# Designing a nanobody against the ADAMTS5 disintegrin domain

The target is the disintegrin domain of mouse ADAMTS5 (a disintegrin and metalloproteinase with thrombospondin motifs 5).

Target sequence: ELPGQTYDATQQCNLTFGPEYSVCPGMDVCARLWCAVVRQGQMVCLTKKLPAVEGTPCGKGRVCLQGKCVDKTKKKYYSTSS

Starting nanobody, numbered sequentially along the chain: EVQLVESGGGLVQAGGSLRLSCAASGFTFSSYDMDWYRQAPGKQRVVVASISTDGSTYYSNSVKGRFTISRDNAKNTVYLQMNSLKPEDTAVYYCAAGEWGRMGLDIAYWGQGTQVTVSS

A model of the two together, with the target as the first chain:
Amino acid sequence: ELPGQTYDATQQCNLTFGPEYSVCPGMDVCARLWCAVVRQGQMVCLTKKLPAVEGTPCGKGRVCLQGKCVDKTKKKYYSTSS
Amino acid sequence: EVQLVESGGGLVQAGGSLRLSCAASGFTFSSYDMDWYRQAPGKQRVVVASISTDGSTYYSNSVKGRFTISRDNAKNTVYLQMNSLKPEDTAVYYCAAGEWGRMGLDIAYWGQGTQVTVSS
Repeated sequence: ELPGQTYDATQQCNLTFGPEYSVCPGMDVCARLWCAVVRQGQMVCLTKKLPAVEGTPCGKGRVCLQGKCVDKTKKKYYSTSS
Repeated sequence: EVQLVESGGGLVQAGGSLRLSCAASGFTFSSYDMDWYRQAPGKQRVVVASISTDGSTYYSNSVKGRFTISRDNAKNTVYLQMNSLKPEDTAVYYCAAGEWGRMGLDIAYWGQGTQVTVSS
């Protein structure tokens, strides 16, 4: 069980900054979690400069592993160099 | 008085390049993270690139591989090199200075913006 299976990126933003914060659109959360709030009618994105936690959903059937958004149905992402 | 002044915008054909500059004054530039945001017509303003005080960079998915953010602390200037431009890159581009605080990085200062128009 990876921590991102319990908390998606939006929930991580809620816990970090507050319930009015959501995930910034178009961002690679697996690289750095950016959390959006609207101020004076304009979106501002805040970050603690940390990636979303391991296992965070980042697309249909995909989760964040080691800074990358990968298919969770495959075996672990690891080198099988030949 | 803090000022962030963007320049380098204009009209360019798809596939072309532009380099934006943002000249900063009135604060200790080297102590601030610098971001580029953009706001397309009818859309929310969103961050597209960020460069930290240590030089590390971050890019949105839509510009990764095409845009390069850089800074020159001696000139108090942040740059955005935009290559392989597409019509969807059409927007007003804003320079922003981010201050690191107890709750993380938040924007302290905004520029007035420079228009970039990419024709098909």

All structures and effects on binding described here are computed, not measured.

## 1. G98I

What does G98I, which adds a branched hydrocarbon side chain to the binder's CDR3, do?

Result: It is expected to help greatly, and this mutant becomes the parent sequence. Gly98 has no stable contact with the target, whereas Ile98 rests against target Val44 and Leu46, two nonpolar residues on one strand. Covering them probably explains the gain. Nearby, binder Leu105 trades target Thr47 for Tyr21, Val37 and Arg39, and binder Trp100 loses target Lys49.

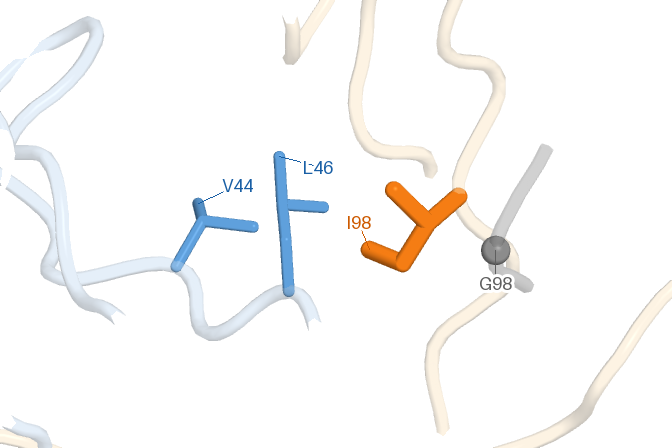
G98I beside target Val44 and Leu46, with the old residue in gray, the new in orange and the target's residues in blue. Each close-up shows one of several predicted models, with close polar atoms joined by dashes; a bond that most other predictions lack is treated as absent in the text.

## 2. D33I, S52K and Y58F

How does the binder fare with D33I in CDR1 plus S52K and Y58F in CDR2?

Result: The combination is expected to hurt badly and is dropped. In the parent sequence, Asp33 forms a salt bridge with target Lys49, Ser52 grazes target Arg32 and Lys49, and Tyr58 lies against target Met27, Arg32 and Trp34. The mutant cannot be placed reliably on the target. Removing an acid and adding a lysine near positive charges may be unfavorable, but no single mutation can be blamed.

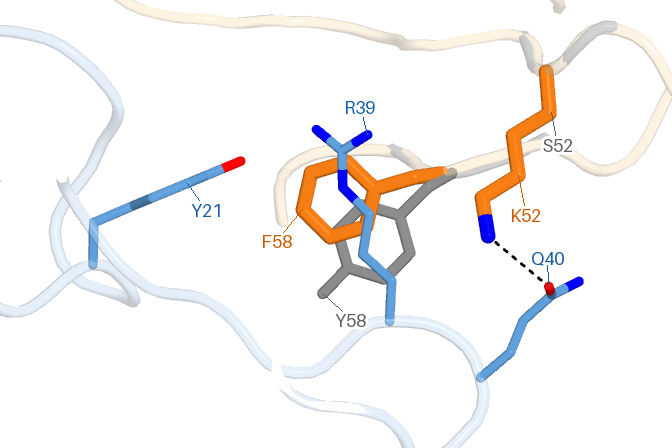
Y58F and S52K, drawn with target Tyr21, Arg39 and Gln40.

## 3. L105V

Does it matter if L105V shortens a CDR3 side chain by one carbon?

Result: Yes, it is expected to hurt a great deal, so Leu105 stays. Leucine reaches target Val37, Arg39, Val44 and Leu46. Valine keeps only Leu46 and the backbone hydrogen bond to target Tyr21, suggesting that it is too short to span this surface. Farther away, binder Asp33 loses its salt bridge and binder Asn61 its backbone hydrogen bond with target Gly26.

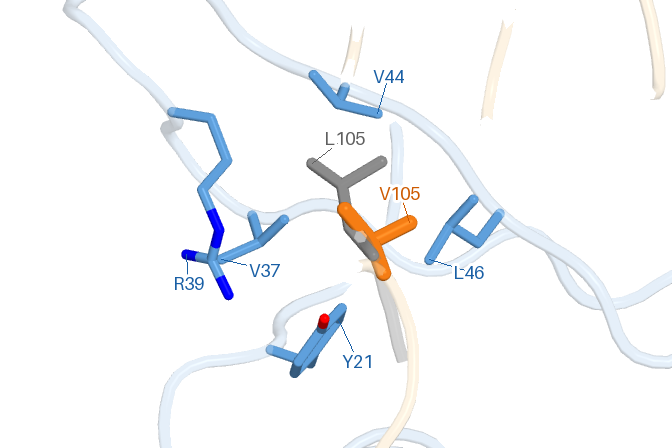
L105V with target Tyr21, Val37, Arg39, Val44 and Leu46.

## 4. S52E

What happens when S52E puts a negative charge into CDR2?

Result: This mutation is expected to hurt severely and is not kept. Where serine only brushes the target, Glu52 makes a salt bridge with target Arg32 and leans on Lys49. However, binder Tyr58 gives up target Met27 and Asp28 for a hydrogen bond to Arg32, and binder Leu105 loses its bond to target Tyr21. An attractive new charge pair may be worth less than the contacts it disturbs.

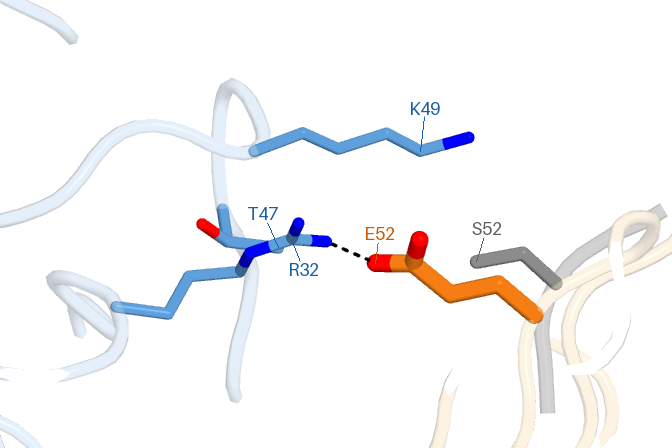
S52E with target Arg32, Thr47 and Lys49.

## 5. D35L

What comes of D35L, which swaps a CDR1 acid for a nonpolar residue?

Result: Leucine is expected to hurt heavily, and Asp35 remains. The aspartate has only marginal contact with target Cys45, yet the mutant yields no dependable model of the complex. The contacts do not explain so large an effect.

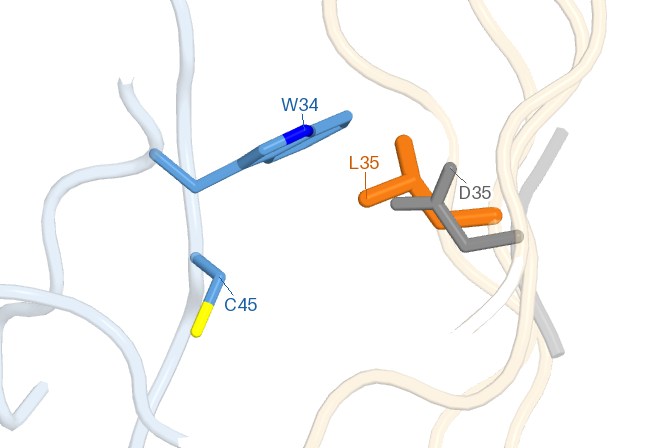
D35L with target Trp34 and Cys45.

## 6. G104W

How does CDR3 respond to G104W, a jump from the smallest residue to the largest?

Result: The change is expected to hurt greatly and is discarded. Gly104 skims target Phe17, Tyr21 and Leu46, while tryptophan merely grazes target Arg39. Binder Met103 and Asp106 gain contacts, but Ile98 loses target Val44 and Leu105 loses its bond to target Tyr21. The bulky ring probably forces a less favorable loop arrangement.

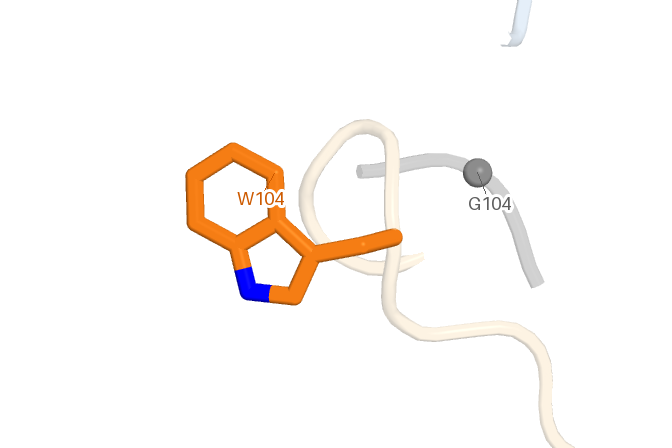
G104W, with no target residue close enough to be drawn.

## 7. D33W, S52Q and L105E

What if all three CDRs change at once, through D33W, S52Q and L105E?

Result: Together they are expected to hurt badly, so the parent sequence stands. No trustworthy binding arrangement emerges. The mutant removes the acid that pairs with target Lys49, enlarges binder residue 52, and puts a charge where leucine covers target Val37, Val44 and Leu46. Any of these could contribute.

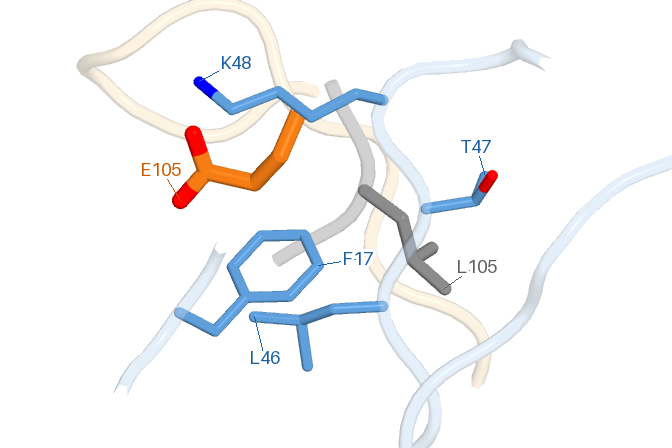
L105E with target Phe17, Leu46, Thr47 and Lys48.

## 8. Y58F, W100E and M103R

What follows from combining Y58F in CDR2 with W100E and M103R in CDR3?

Result: This set is expected to help, and all three mutations enter the parent sequence. Phe58 lacks tyrosine's hydrogen bond to the backbone of target Asp28, but keeps target Met27, Arg32 and Trp34 and adds Ala31. Glu100 exchanges tryptophan's contact with target Leu46 for contact with Phe17 and a salt bridge with Lys48. Arg103 finds no lasting partner, where methionine grazed target Phe17 and Tyr21.

Binder Asp106 also takes over hydrogen bonding to target Tyr21 from Leu105, which loses target Val37 and Arg39. Ring packing or the new charge pair could explain the gain, but their effects cannot be separated.

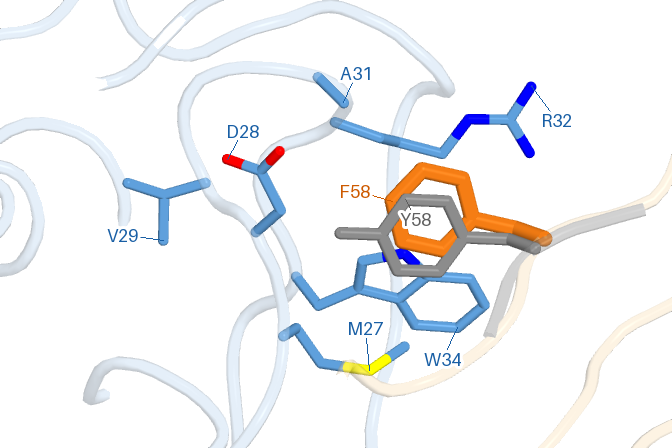
Y58F with target Met27, Asp28, Val29, Ala31, Arg32 and Trp34.

## 9. D33Q

What is the effect of removing a CDR1 charge with D33Q?

Result: It is expected to make little difference, and Asp33 is retained. Gln33 loses the salt bridge with target Lys49 and only brushes target Trp34 and Cys45. Binder Asp54 pairs with Lys49 instead, which may compensate. Binder Ile98 also loses target Val44 and Leu46 with no evident penalty, a reminder that contacts explain outcomes only in part.

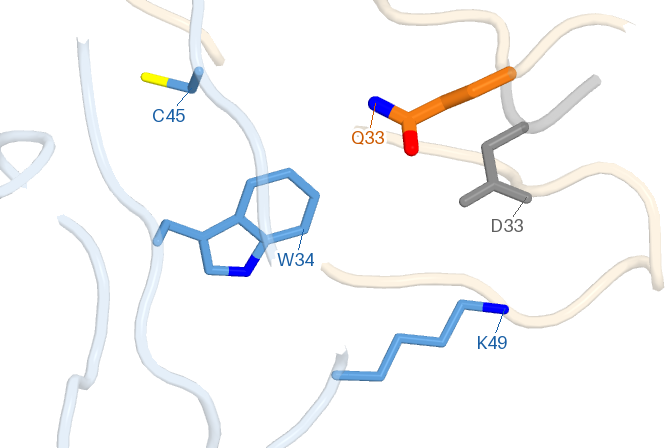
D33Q with target Trp34, Cys45 and Lys49.

## 10. D33N, E100K and G104A

Where does D33N in CDR1, joined by E100K and G104A in CDR3, leave the design?

Result: The expected effect is about neutral, and the parent sequence is unchanged. Asn33 makes no stable contact, and binder Asp54 again picks up target Lys49. Lys100 leaves target Phe17 and Lys48 for Leu46 and the backbone of Thr47. Ala104 touches target Tyr21, replacing glycine's backbone hydrogen bond to target Arg39. Gains seem to offset losses, so the salt bridge from binder position 100 looks replaceable in this setting.

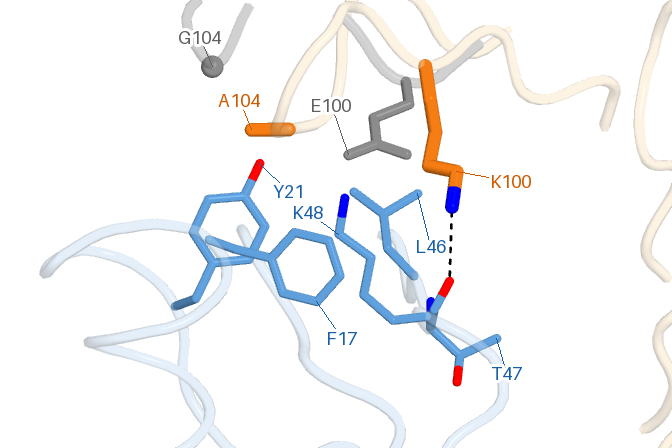
E100K and G104A with target Phe17, Tyr21, Leu46, Thr47 and Lys48.

## 11. D106L

What comes of D106L, which swaps a CDR3 acid for a nonpolar residue?

Result: Leucine is expected to help slightly and joins the parent sequence. Asp106 hydrogen-bonds to target Tyr21, whereas Leu106 settles on target Val44 and Leu46, the pair that binder Ile98 also covers. Binder Asn61 gains a hydrogen bond to the backbone of target Gly26. Fuller burial of the nonpolar patch may just outweigh the lost polar contact.

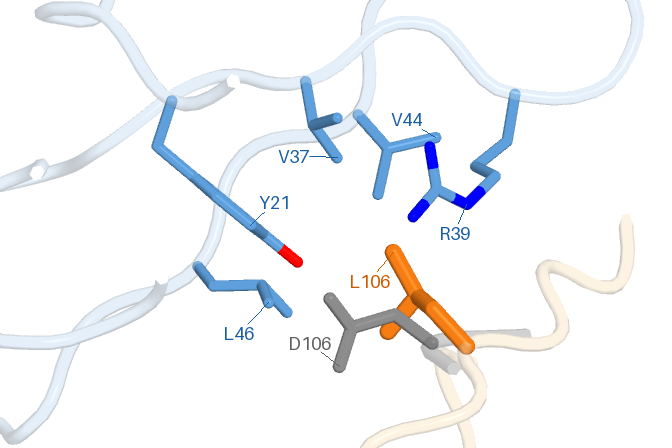
D106L with target Tyr21, Val37, Arg39, Val44 and Leu46.

## 12. F58M

What happens when F58M replaces a CDR2 ring with a flexible nonpolar chain?

Result: The mutation is expected to hurt, so Phe58 stays. Methionine holds on to target Arg32 and Trp34 but loses Met27 and Ala31. A broad, flat ring appears to span this patch in a way that a slender chain cannot.

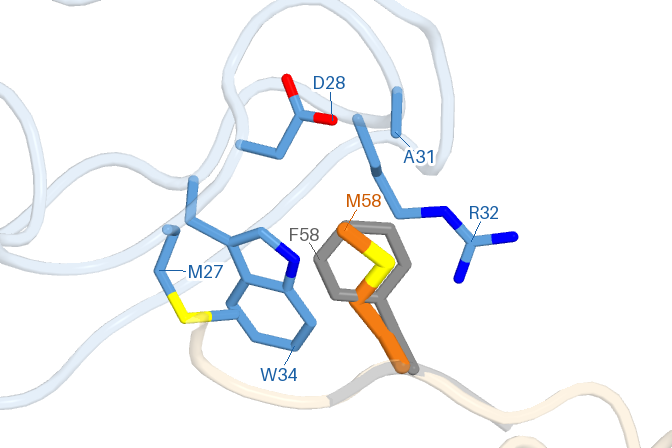
F58M with target Met27, Asp28, Ala31, Arg32 and Trp34.

## 13. D33E, D35K and S52E

How does the binder fare with D33E and D35K in CDR1 plus S52E in CDR2?

Result: These mutations are expected to hurt severely, and none is kept. In the parent sequence, Asp33 and Ser52 both engage target Lys49, while Asp35 lightly touches target Trp34 and Cys45. The mutant's placement is too uncertain to read contacts from. S52E was damaging alone in an earlier parent sequence and may be so here, though the other two could add to the loss.

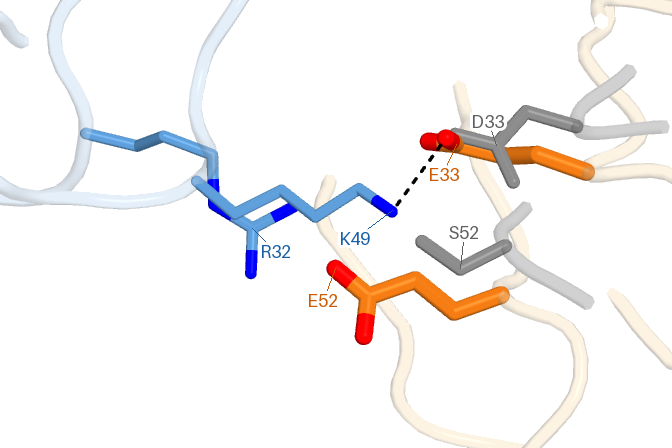
S52E and D33E with target Arg32 and Lys49.

## 14. F58K

What does a positive charge in CDR2, introduced by F58K, do?

Result: Lysine is expected to hurt greatly and is rejected. Phe58 covers target Met27, Ala31, Arg32 and Trp34, while the mutant has no convincing modelled fit. Losing the ring and bringing a like charge near target Arg32 is a plausible double cost.

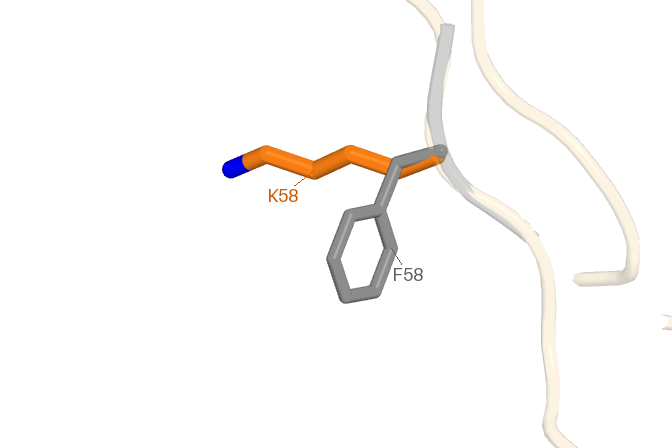
F58K, with no target residue near enough to be shown.

## 15. D33N, S56T and L106D

What if D33N in CDR1 and S56T in CDR2 accompany the CDR3 reversion L106D?

Result: No real change is expected, and the parent sequence carries on. None of the new residues holds a steady contact, so position 33 loses target Lys49, position 56 its faint touch on target Arg32, and position 106 target Val44 and Leu46. Meanwhile, binder Arg103 reaches target Leu15 and Phe17, and binder Leu105 regains its bond to target Tyr21. These gains may balance the losses.

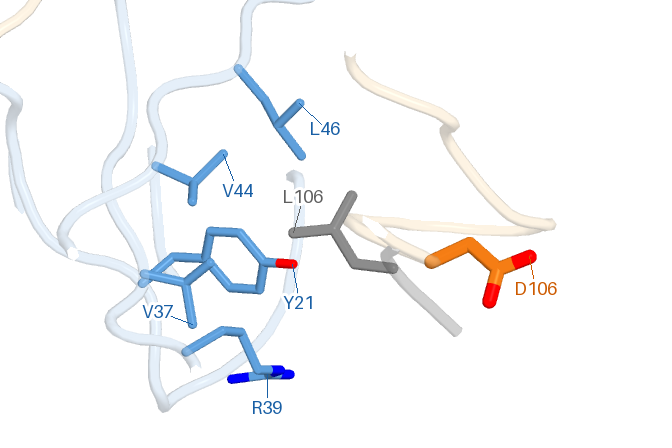
L106D with target Tyr21, Val37, Arg39, Val44 and Leu46.

## 16. S50L

How does CDR2 respond to the larger, greasier side chain of S50L?

Result: It is expected to hurt a great deal, so Ser50 remains. Both residues lie against target Trp34, and leucine adds no new partner. Binder Val46, Val47 and Ser52 lose their contacts with target Met43, Met27 and Lys49, respectively. The extra bulk probably wedges the surfaces apart.

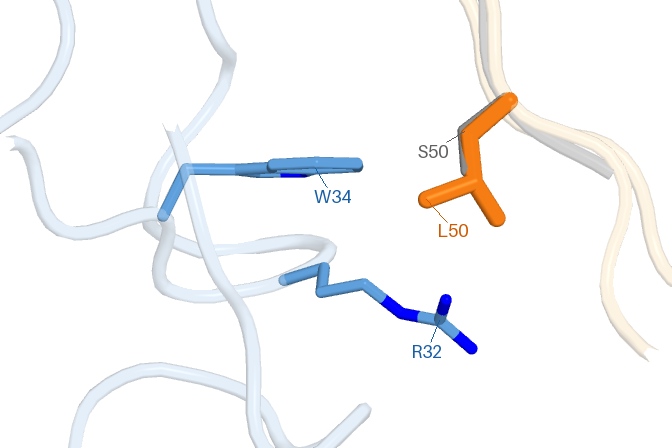
S50L with target Arg32 and Trp34.

## 17. F58Q

What is the effect of F58Q, which puts a neutral polar side chain into CDR2?

Result: Glutamine is expected to hurt slightly and is not adopted. Like methionine, it keeps target Arg32 and Trp34 but loses Met27 and Ala31. It costs less than methionine does, which the contacts do not explain. The ring's shape therefore seems to matter more than hydrophobicity alone.

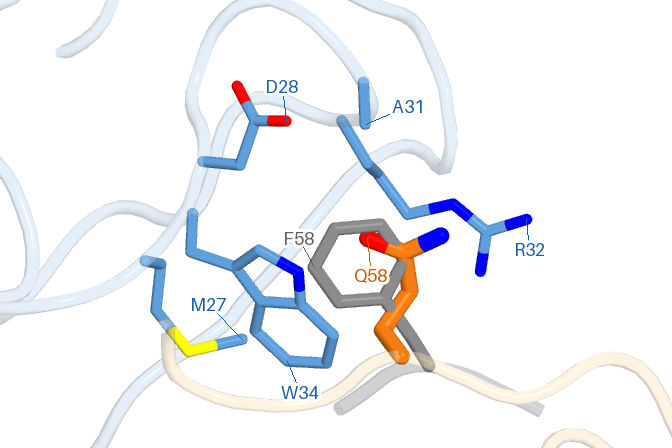
F58Q with target Met27, Asp28, Ala31, Arg32 and Trp34.

## The final design

The best design is mutant 11, which carries Y58F, G98I, W100E, M103R and D106L. It is predicted to bind far better than the starting nanobody, and its interface is modelled with confidence.

Final sequence: EVQLVESGGGLVQAGGSLRLSCAASGFTFSSYDMDWYRQAPGKQRVVVASISTDGSTFYSNSVKGRFTISRDNAKNTVYLQMNSLKPEDTAVYYCAAIEEGRRGLLIAYWGQGTQVTVSS

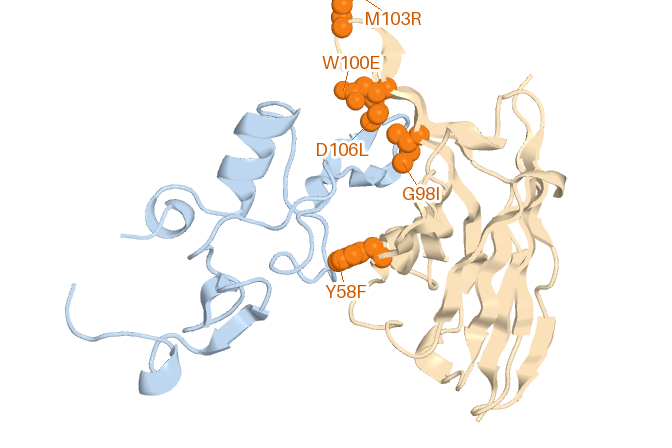
The whole final complex, with the target in pale blue, the binder in pale orange and the side chains that differ from the start as orange spheres.

## What this target wants from a binder

The predictions favor nonpolar CDR3 side chains over target Val44 and Leu46. Isoleucine at binder position 98 gives the largest gain, leucine at 106 adds a little, and leucine at 105 is much preferred to valine. At binder position 58 they favor an aromatic ring across target Met27, Ala31, Arg32 and Trp34.

Small serines suit binder positions 50 and 52, beside target Trp34 and Lys49. Binder Asp33 pairs with that lysine, although a neutral amide is tolerated in its place. The framework also carries part of the modelled interface: binder Tyr37 and residues 44 to 47 meet target Met27, Gln42, Met43 and Cys45, and binder Asn61 bonds to target Gly26. No mutant tests these framework positions.

The predictions argue against leucine at binder position 35 or 50, glutamate at 52, lysine at 58 and tryptophan at 104. Overall, they favor covering the target's nonpolar patches with side chains that fit without displacing their neighbors.